# Tuning an antibody Fv against NapD

The target is the chaperone NapD from *Azospirillum agricola*.

Target sequence: MTATPETHISSLVIQHSPDRTEAVRAAASSIAGLDWCASENGKAVVTLVTASAGAVIDHIATLNAVPGVHTTTMVFHHYEPAD

Starting Fv, numbered sequentially along each chain: VH: QVQLVQSGAEVKKPGASVKVSCKASGYTSIFYLDSWVRQAPGQGLEWMGVIDSFGYTPYAQKLQGRVTMTTDTSTSTAYMELRSLRSDDTAVYYCARIDFDITLVWGQGTTVTVSS VL: DIQMTQSPSSLSASVGDRVTITCRASEDIFNQLSWYQQKPGKAPKLLIYAADKLQTGVPSRFSGSGSGTDFTLTISSLQPEDFATYYCQQDFNGATFGQGTKLEIK

In silico complex, binder last:
Amino acid sequence: MTATPETHISSLVIQHSPDRTEAVRAAASSIAGLDWCASENGKAVVTLVTASAGAVIDHIATLNAVPGVHTTTMVFHHYEPAD
Amino acid sequence: QVQLVQSGAEVKKPGASVKVSCKASGYTSIFYLDSWVRQAPGQGLEWMGVIDSFGYTPYAQKLQGRVTMTTDTSTSTAYMELRSLRSDDTAVYYCARIDFDITLVWGQGTTVTVSS
Amino acid sequence: DIQMTQSPSSLSASVGDRVTITCRASEDIFNQLSWYQQKPGKAPKLLIYAADKLQTGVPSRFSGSGSGTDFTLTISSLQPEDFATYYCQQDFNGATFGQGTKLEIK
């Protein structure tokens, strides 16, 4: 199977229980291409670099399943064909 | 609550540059995304690009090479510079911000007129 | 770039009417579609985000639906303050606005 190469860059806002911050960060940081950028009072911003739109959607689902996470919202997404 | 106040109207000649500012007040979040959108007289909305508080800045393809978006975190001010102005760059220029609370706020708009 | 096509480009309606405006994306944008209202001389106002989520403070007569490439904004019972121009915006690849739909009083 041959995939068309793409580079997807997403910014996600995670709302979570404040006392779960380190556990959420640990779970998020295990996702390939995810960078934990900022965190404050039960909210975190992550950036995510993936090869497909489907991968972004799958990672949002993974983050939503982490105990203490209430929502994961994609606030920006951009992609280009990779050469 | 966040308010965005933009710089005043500008009149420019073709070939010049314009730099529009957008100052946030009442803001306490460490993350935000600022979008710039313009609207020519009698026309629809046109997205120009975005900059986040970490410096990520994708621009509309049509404007690549002519636009630069920056932020100054010490003054909570975003800037959009458009170079090599043409008459069809005459528009109202808006900044809009989304933050940690996923709240969208718009500036009041800045009229830029490009005329010979 | 992802092209966004709105229909109709203009619409005449009476207070109390049910109004439907559609937006079609040139490629799959999942649910990354917003609807804006703009009155002359004013900045746009966000009504709907993520295809079907009502922004805080927006009246419940506004609703959104759709996913993939076809999206709809519905105003269930038109009020005098709803006469405006409406834009859809994709935010799946950068952003792109539709060309607008002008809603006028009949």

Every structure and outcome described here is a computed prediction, and none has been measured.

## Mutant 1

Benchmarked against the starting Fv, our first working design, heavy-chain Y56E ranks about equally for predicted binding. The CDR-H2 tyrosine lies against target I9 and F76 and hydrogen-bonds to target H78, whereas glutamate makes no lasting contact. Those interactions seem dispensable, but a tie is not carried forward.

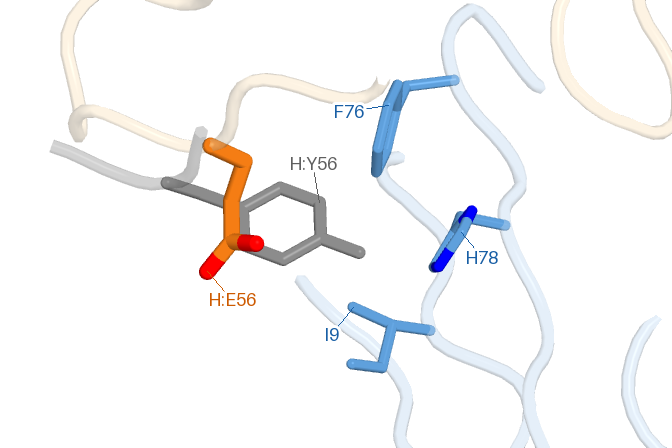
Heavy-chain Y56E, with the old side chain in gray, the new one in orange, and target I9, F76 and H78 in blue. These views use one predicted model apiece and draw its polar contacts as dashes; the description keeps to bonds found in a majority of the models.

## Mutant 2

Applied together, heavy-chain I30V/L33M and light-chain Q32A/F92W are predicted to be neutral for binding. The smaller valine and alanine only graze target A38 and M74, respectively, while methionine and tryptophan keep their predecessors' partners. Heavy-chain Y56 and P58 also let go of target H78, with no evident net cost.

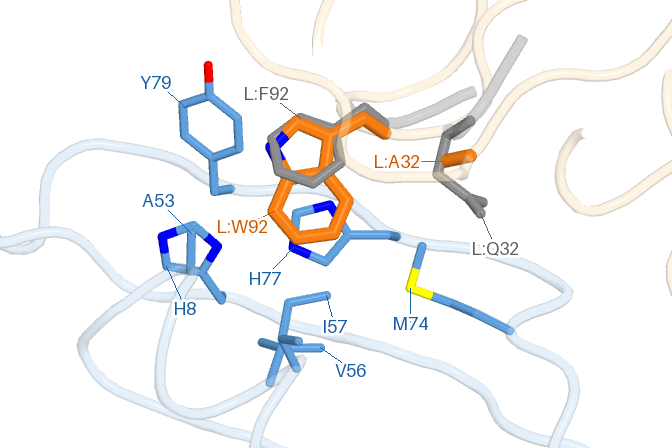
Light-chain Q32A/F92W beside target A53, M74, H77 and Y79.

## Mutant 3

Modeled here are heavy-chain D101T and light-chain E27A/F92S/N93P, and they appear to impair binding severely. The complex cannot be placed reliably, so only the old contacts offer clues. The mutations remove an aspartate paired with target K43, hydrogen-bonding partners for target Y79, and a ring resting on target A53, M74, H77 and Y79. Proline might also distort CDR-L3, but no single cause can be assigned.

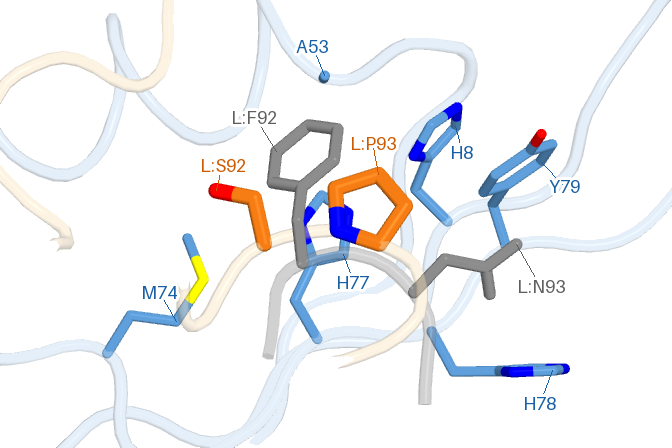
Light-chain F92S/N93P with target A53, M74, H77 and Y79.

## Mutant 4

With light-chain F92I in place, the binder matches the working design in predicted binding. Isoleucine gives up target M74 and Y79 but still touches A53 and H77, keeping the backbone hydrogen bond to the latter. Heavy-chain Y56 loses its bond to target H78. A smaller hydrophobic residue apparently suffices in this part of CDR-L3.

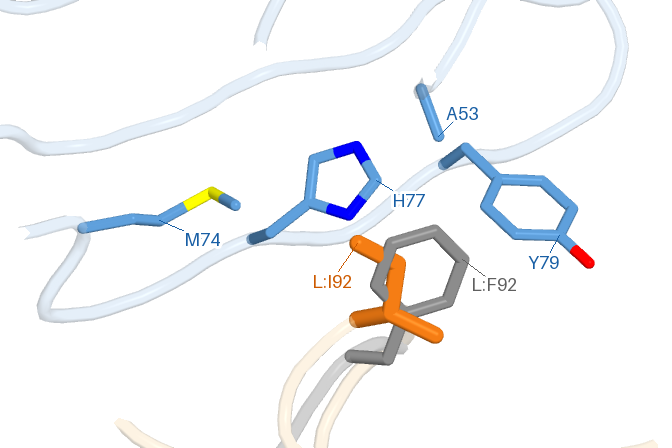
Light-chain F92I among target A53, M74, H77 and Y79.

## Mutant 5

Compared with the working design, heavy-chain Y56I ranks about equally for computed binding. Isoleucine retains contact with target F76 but loses I9 and the hydrogen bond to H78. As with glutamate, the tie suggests a permissive position.

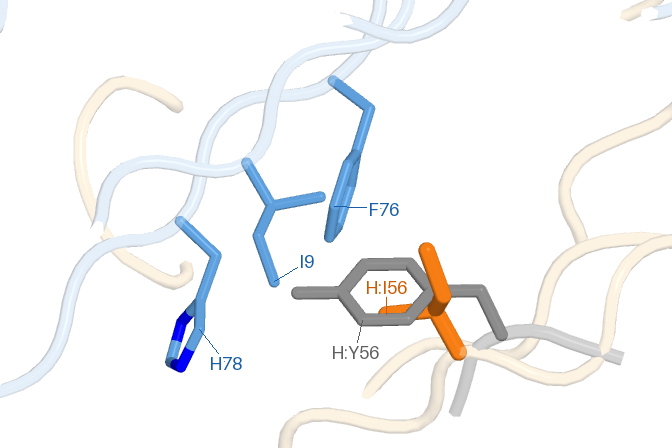
Heavy-chain Y56I near target I9, F76 and H78.

## Mutant 6

Applied to this binder, light-chain F30Y/F92W is predicted to benefit binding, and it becomes the working design. Tyrosine still rests on the target's helical A53 and I57, and tryptophan keeps target A53, M74, H77 and Y79, with the backbone bond to H77. Elsewhere, heavy-chain F54 gains target V45. The larger aromatics may cover this partly hydrophobic patch more fully, although their unchanged partners do not explain the gain and neither mutation is tested alone.

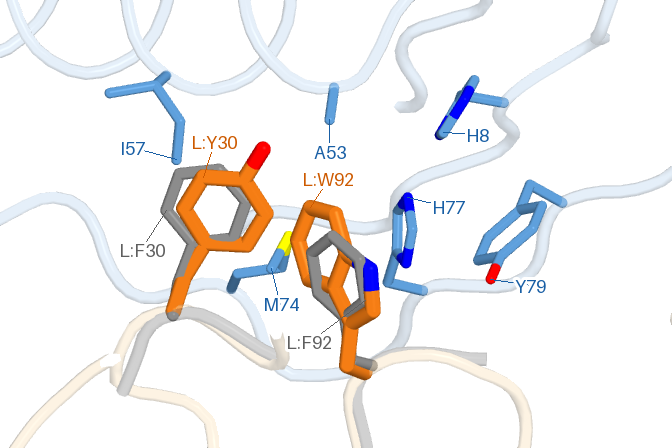
Light-chain F30Y/F92W with target A53, I57, M74, H77 and Y79.

## Mutant 7

This model combines heavy-chain I30Y/D101Y with light-chain Q32I/W92Y, and binding appears greatly impaired. No trustworthy bound arrangement emerges. Tyrosine cannot reproduce the aspartate's salt bridge to target K43, and the other mutations reshape side chains that meet target A38 and M74. Lost charge pairing and poor steric fit are both plausible causes.

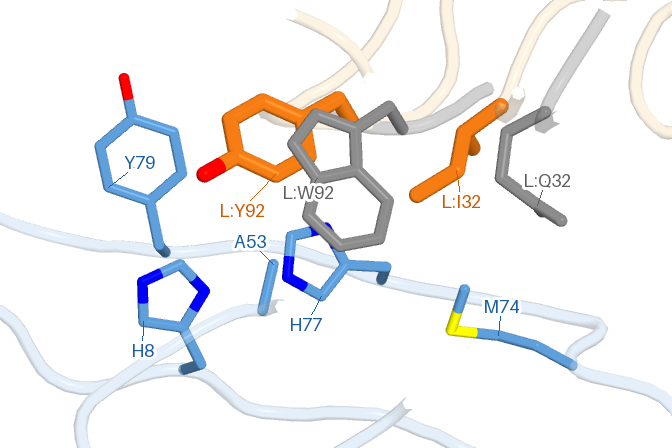
Light-chain Q32I/W92Y with target A53, M74, H77 and Y79.

## Mutant 8

With heavy-chain F54T/P58Q in place, the binder is predicted to match the working design. Threonine loses the ring's contacts with target C37 and V45. Where proline touches only target F76, glutamine also reaches H78 and hydrogen-bonds to it, but light-chain G94 loses its backbone bond to target H77. Gains and losses may cancel.

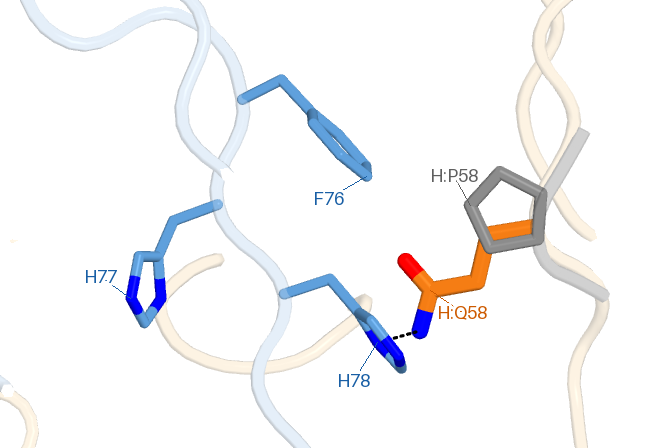
Heavy-chain P58Q beside target F76, H77 and H78.

## Mutant 9

Set against the working design, heavy-chain Y27D/F54Y ranks about the same for predicted binding. Aspartate gives up only a glancing contact with target E40, and the new tyrosine keeps target C37 but not V45. Heavy-chain L33 gains target V75 while light-chain W92 loses target Y79, so the packing seems merely redistributed.

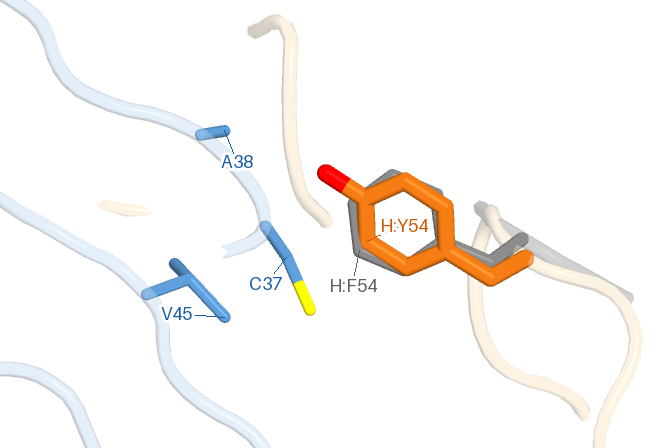
Heavy-chain F54Y near target C37, A38 and V45.

## Mutant 10

Applied alone, heavy-chain P58H is predicted to be strongly beneficial for binding, and it joins the working design. Proline contacts only target F76, whereas histidine lies against both F76 and H78. Residues two apart on a strand point the same way, so a flat, polar ring may suit this pair of target rings. Glutamine also reaches both in mutant 8 without a gain, perhaps because it lacks a ring or because the accompanying mutation offsets it.

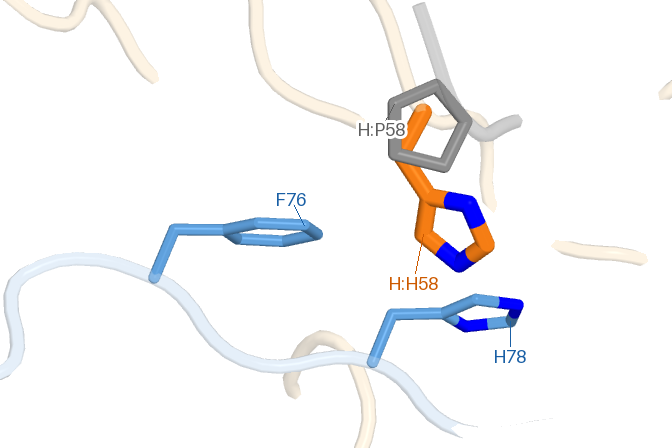
Heavy-chain P58H with target F76 and H78.

## Mutant 11

What is modeled here is heavy-chain S29T/L33I/Y56F/F100V, which appears to leave binding unaffected. In CDR-H3, F100 spans target V13, E40, K43, A44 and V45. Valine keeps just V13 and K43 but adds a backbone hydrogen bond to target Q15, possibly compensating. Threonine drops a faint contact with target E40, isoleucine shifts from target F76 to V75, and the new phenylalanine stays on F76. Heavy-chain F54 loses target V45.

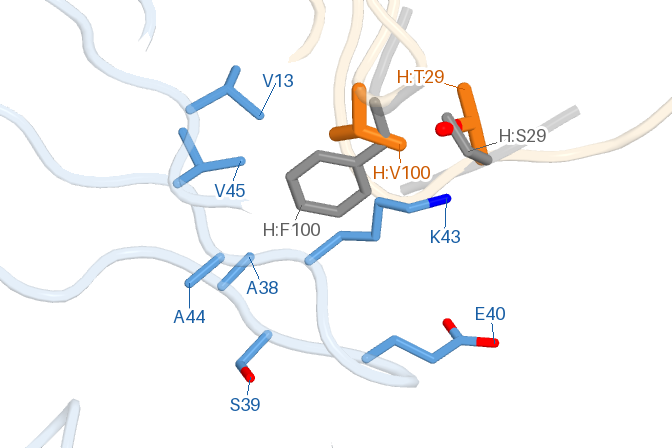
Heavy-chain S29T/F100V with target V13, E40, K43 and V45.

## Mutant 12

Carrying heavy-chain F100I, the binder matches the working design in computed binding. Isoleucine holds target K43 and V45 while releasing V13, E40 and A44. The ring's wider reach apparently adds little over a branched aliphatic side chain.

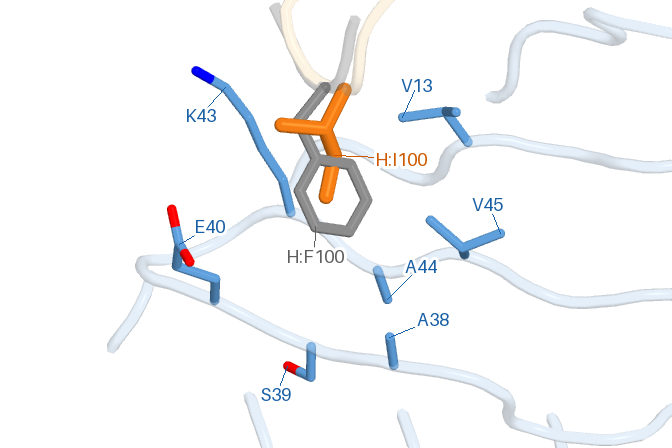
Heavy-chain F100I among target V13, E40, K43, A44 and V45.

## Mutant 13

Benchmarked against the working design, heavy-chain F100H/D101Y with light-chain Y30K/D91E ranks far lower for predicted binding. Histidine retains only target K43, and the new tyrosine touches that lysine without a salt bridge. Light-chain K30 loses target I57 and only skims A53, while light-chain E91 remains marginal at target H77. Heavy-chain F31 and F54 lose target V13 and V45, respectively, and light-chain G94 loses its backbone bond. Removing a charge pair while making two hydrophobic contact sites more polar probably explains the drop, though the shares cannot be separated.

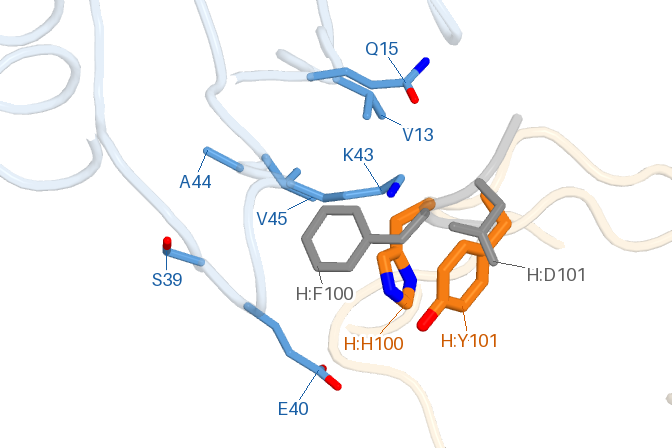
Heavy-chain F100H/D101Y near target V13, E40, K43 and V45.

## Mutant 14

Introduced together, heavy-chain I30V/F100I/I102L and light-chain Q32A are predicted to be neutral for binding. Valine keeps target E40 but loses A38 and S39, isoleucine retains target E40, K43 and V45, and leucine preserves target V13 and T73. Alanine leaves target M74. Heavy-chain F31 and F54 shed some packing, while heavy-chain D101 adds packing against target K43. Such trimming seems tolerable when CDR-H3 keeps its chemical character.

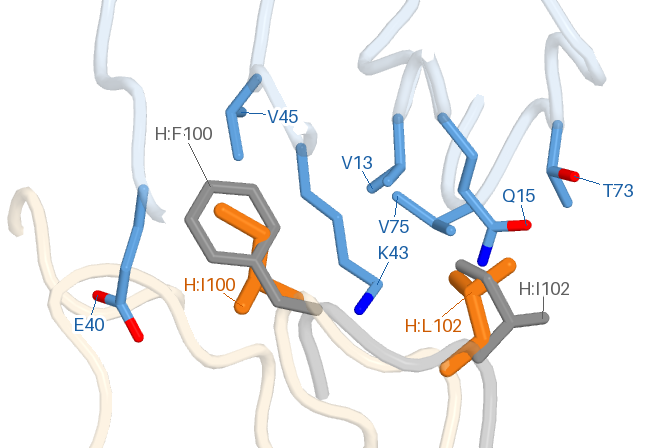
Heavy-chain F100I/I102L with target V13, K43, V45 and T73.

## Mutant 15

The model here carries heavy-chain V50I and light-chain E27I, and binding appears unchanged. The heavy-chain isoleucine meets target F76 just as valine does. The light-chain isoleucine cannot make glutamate's hydrogen bond to target Y79 and only brushes it, suggesting that this bond contributes little.

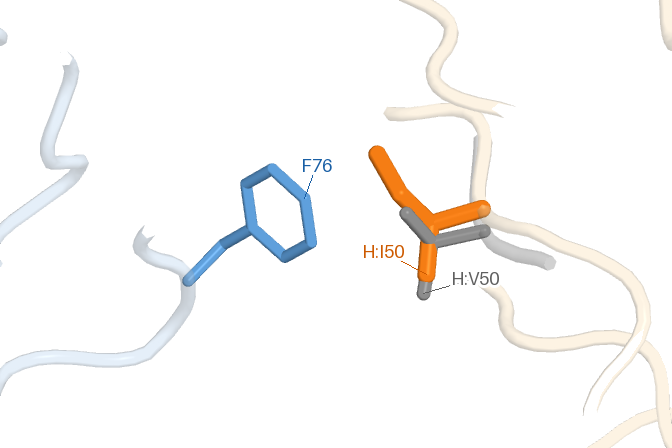
Heavy-chain V50I beside target F76.

## Mutant 16

With heavy-chain L33M in place, the binder is expected to match the working design. Flexible methionine keeps leucine's contact with target F76 and extends to V75. Touching an extra residue does not guarantee a better prediction.

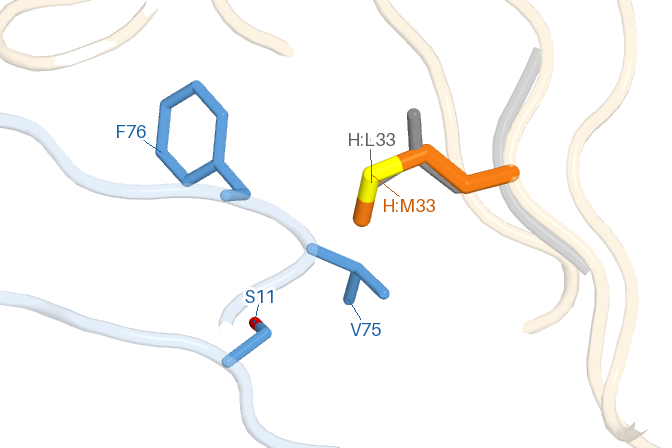
Heavy-chain L33M near target S11, V75 and F76.

## Mutant 17

Compared with the working design, heavy-chain F31W/I98L/F100I/I102L ranks higher for predicted binding, and all four mutations are kept. Tryptophan presents a larger ring to the same target V13, V45 and V75, and L98 settles against V75, which I98 hardly reaches. Heavy-chain I100 retains target E40, K43 and V45, and L102 keeps target V13 and T73. Heavy-chain L33 and F54 lose target F76 and V45, respectively.

Because F100I and I102L appear in earlier ties, fuller coverage of the target's valines by F31W or I98L is a reasonable inference, but neither is isolated.

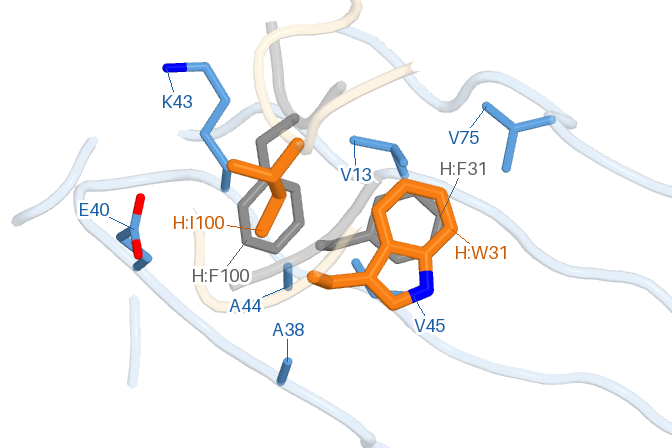
Heavy-chain F31W/F100I with target V13, E40, K43, V45 and V75.

## Mutant 18

Applied to this binder, light-chain G94S is predicted to be neutral for binding and is not kept. Serine preserves glycine's backbone-to-backbone hydrogen bond with target H77 and adds a bond to target H78. The new bond may only repay the cost of removing water from the polar groups.

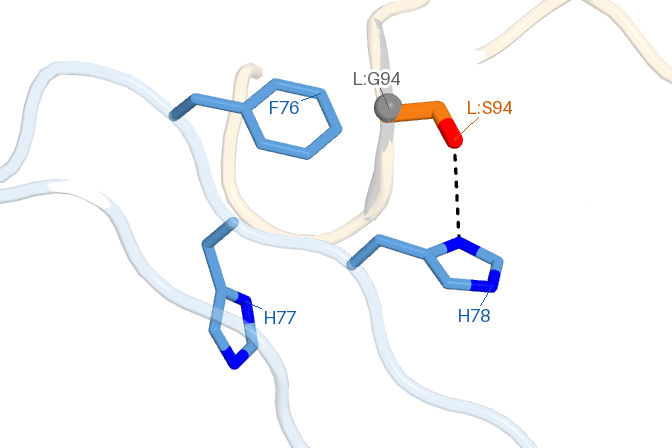
Light-chain G94S beside target F76, H77 and H78.

## The final design

The best design overall is mutant 17, which carries heavy-chain F31W/P58H/I98L/F100I/I102L and light-chain F30Y/F92W. It ranks far above the starting Fv for predicted binding.

Final sequence: VH: QVQLVQSGAEVKKPGASVKVSCKASGYTSIWYLDSWVRQAPGQGLEWMGVIDSFGYTHYAQKLQGRVTMTTDTSTSTAYMELRSLRSDDTAVYYCARLDIDLTLVWGQGTTVTVSS VL: DIQMTQSPSSLSASVGDRVTITCRASEDIYNQLSWYQQKPGKAPKLLIYAADKLQTGVPSRFSGSGSGTDFTLTISSLQPEDFATYYCQQDWNGATFGQGTKLEIK

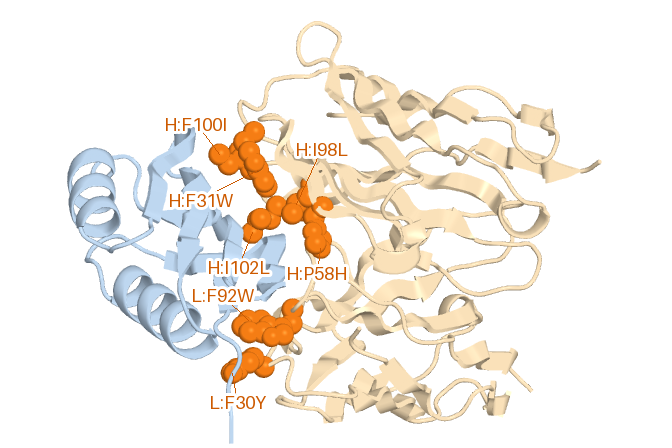
The whole final complex, with the target in pale blue, the binder in pale orange, and side chains that differ from the start as orange spheres.

## What NapD wants from a binder

The predictions favor hydrophobic coverage of the target's strand residues V13, V45 and V75, supplied by tryptophan at heavy-chain 31 and aliphatic side chains at heavy-chain 98, 100 and 102. The clearest single preference is histidine at heavy-chain 58, which meets target F76 and H78 and, in the final model, hydrogen-bonds to H78.

On the light chain, they favor Y30 and W92 together over target A53, I57 and M74, with the backbone at light-chain 92 and 94 bonded to target H77. Heavy-chain 33 and 56 and light-chain 27 look more forgiving.

The predictions also favor keeping heavy-chain D101 paired with target K43. Every large loss replaces this aspartate, although always alongside other mutations. With the same caveat, they argue against histidine at heavy-chain 100, and against lysine at 30, serine at 92 or proline at 93 in the light chain.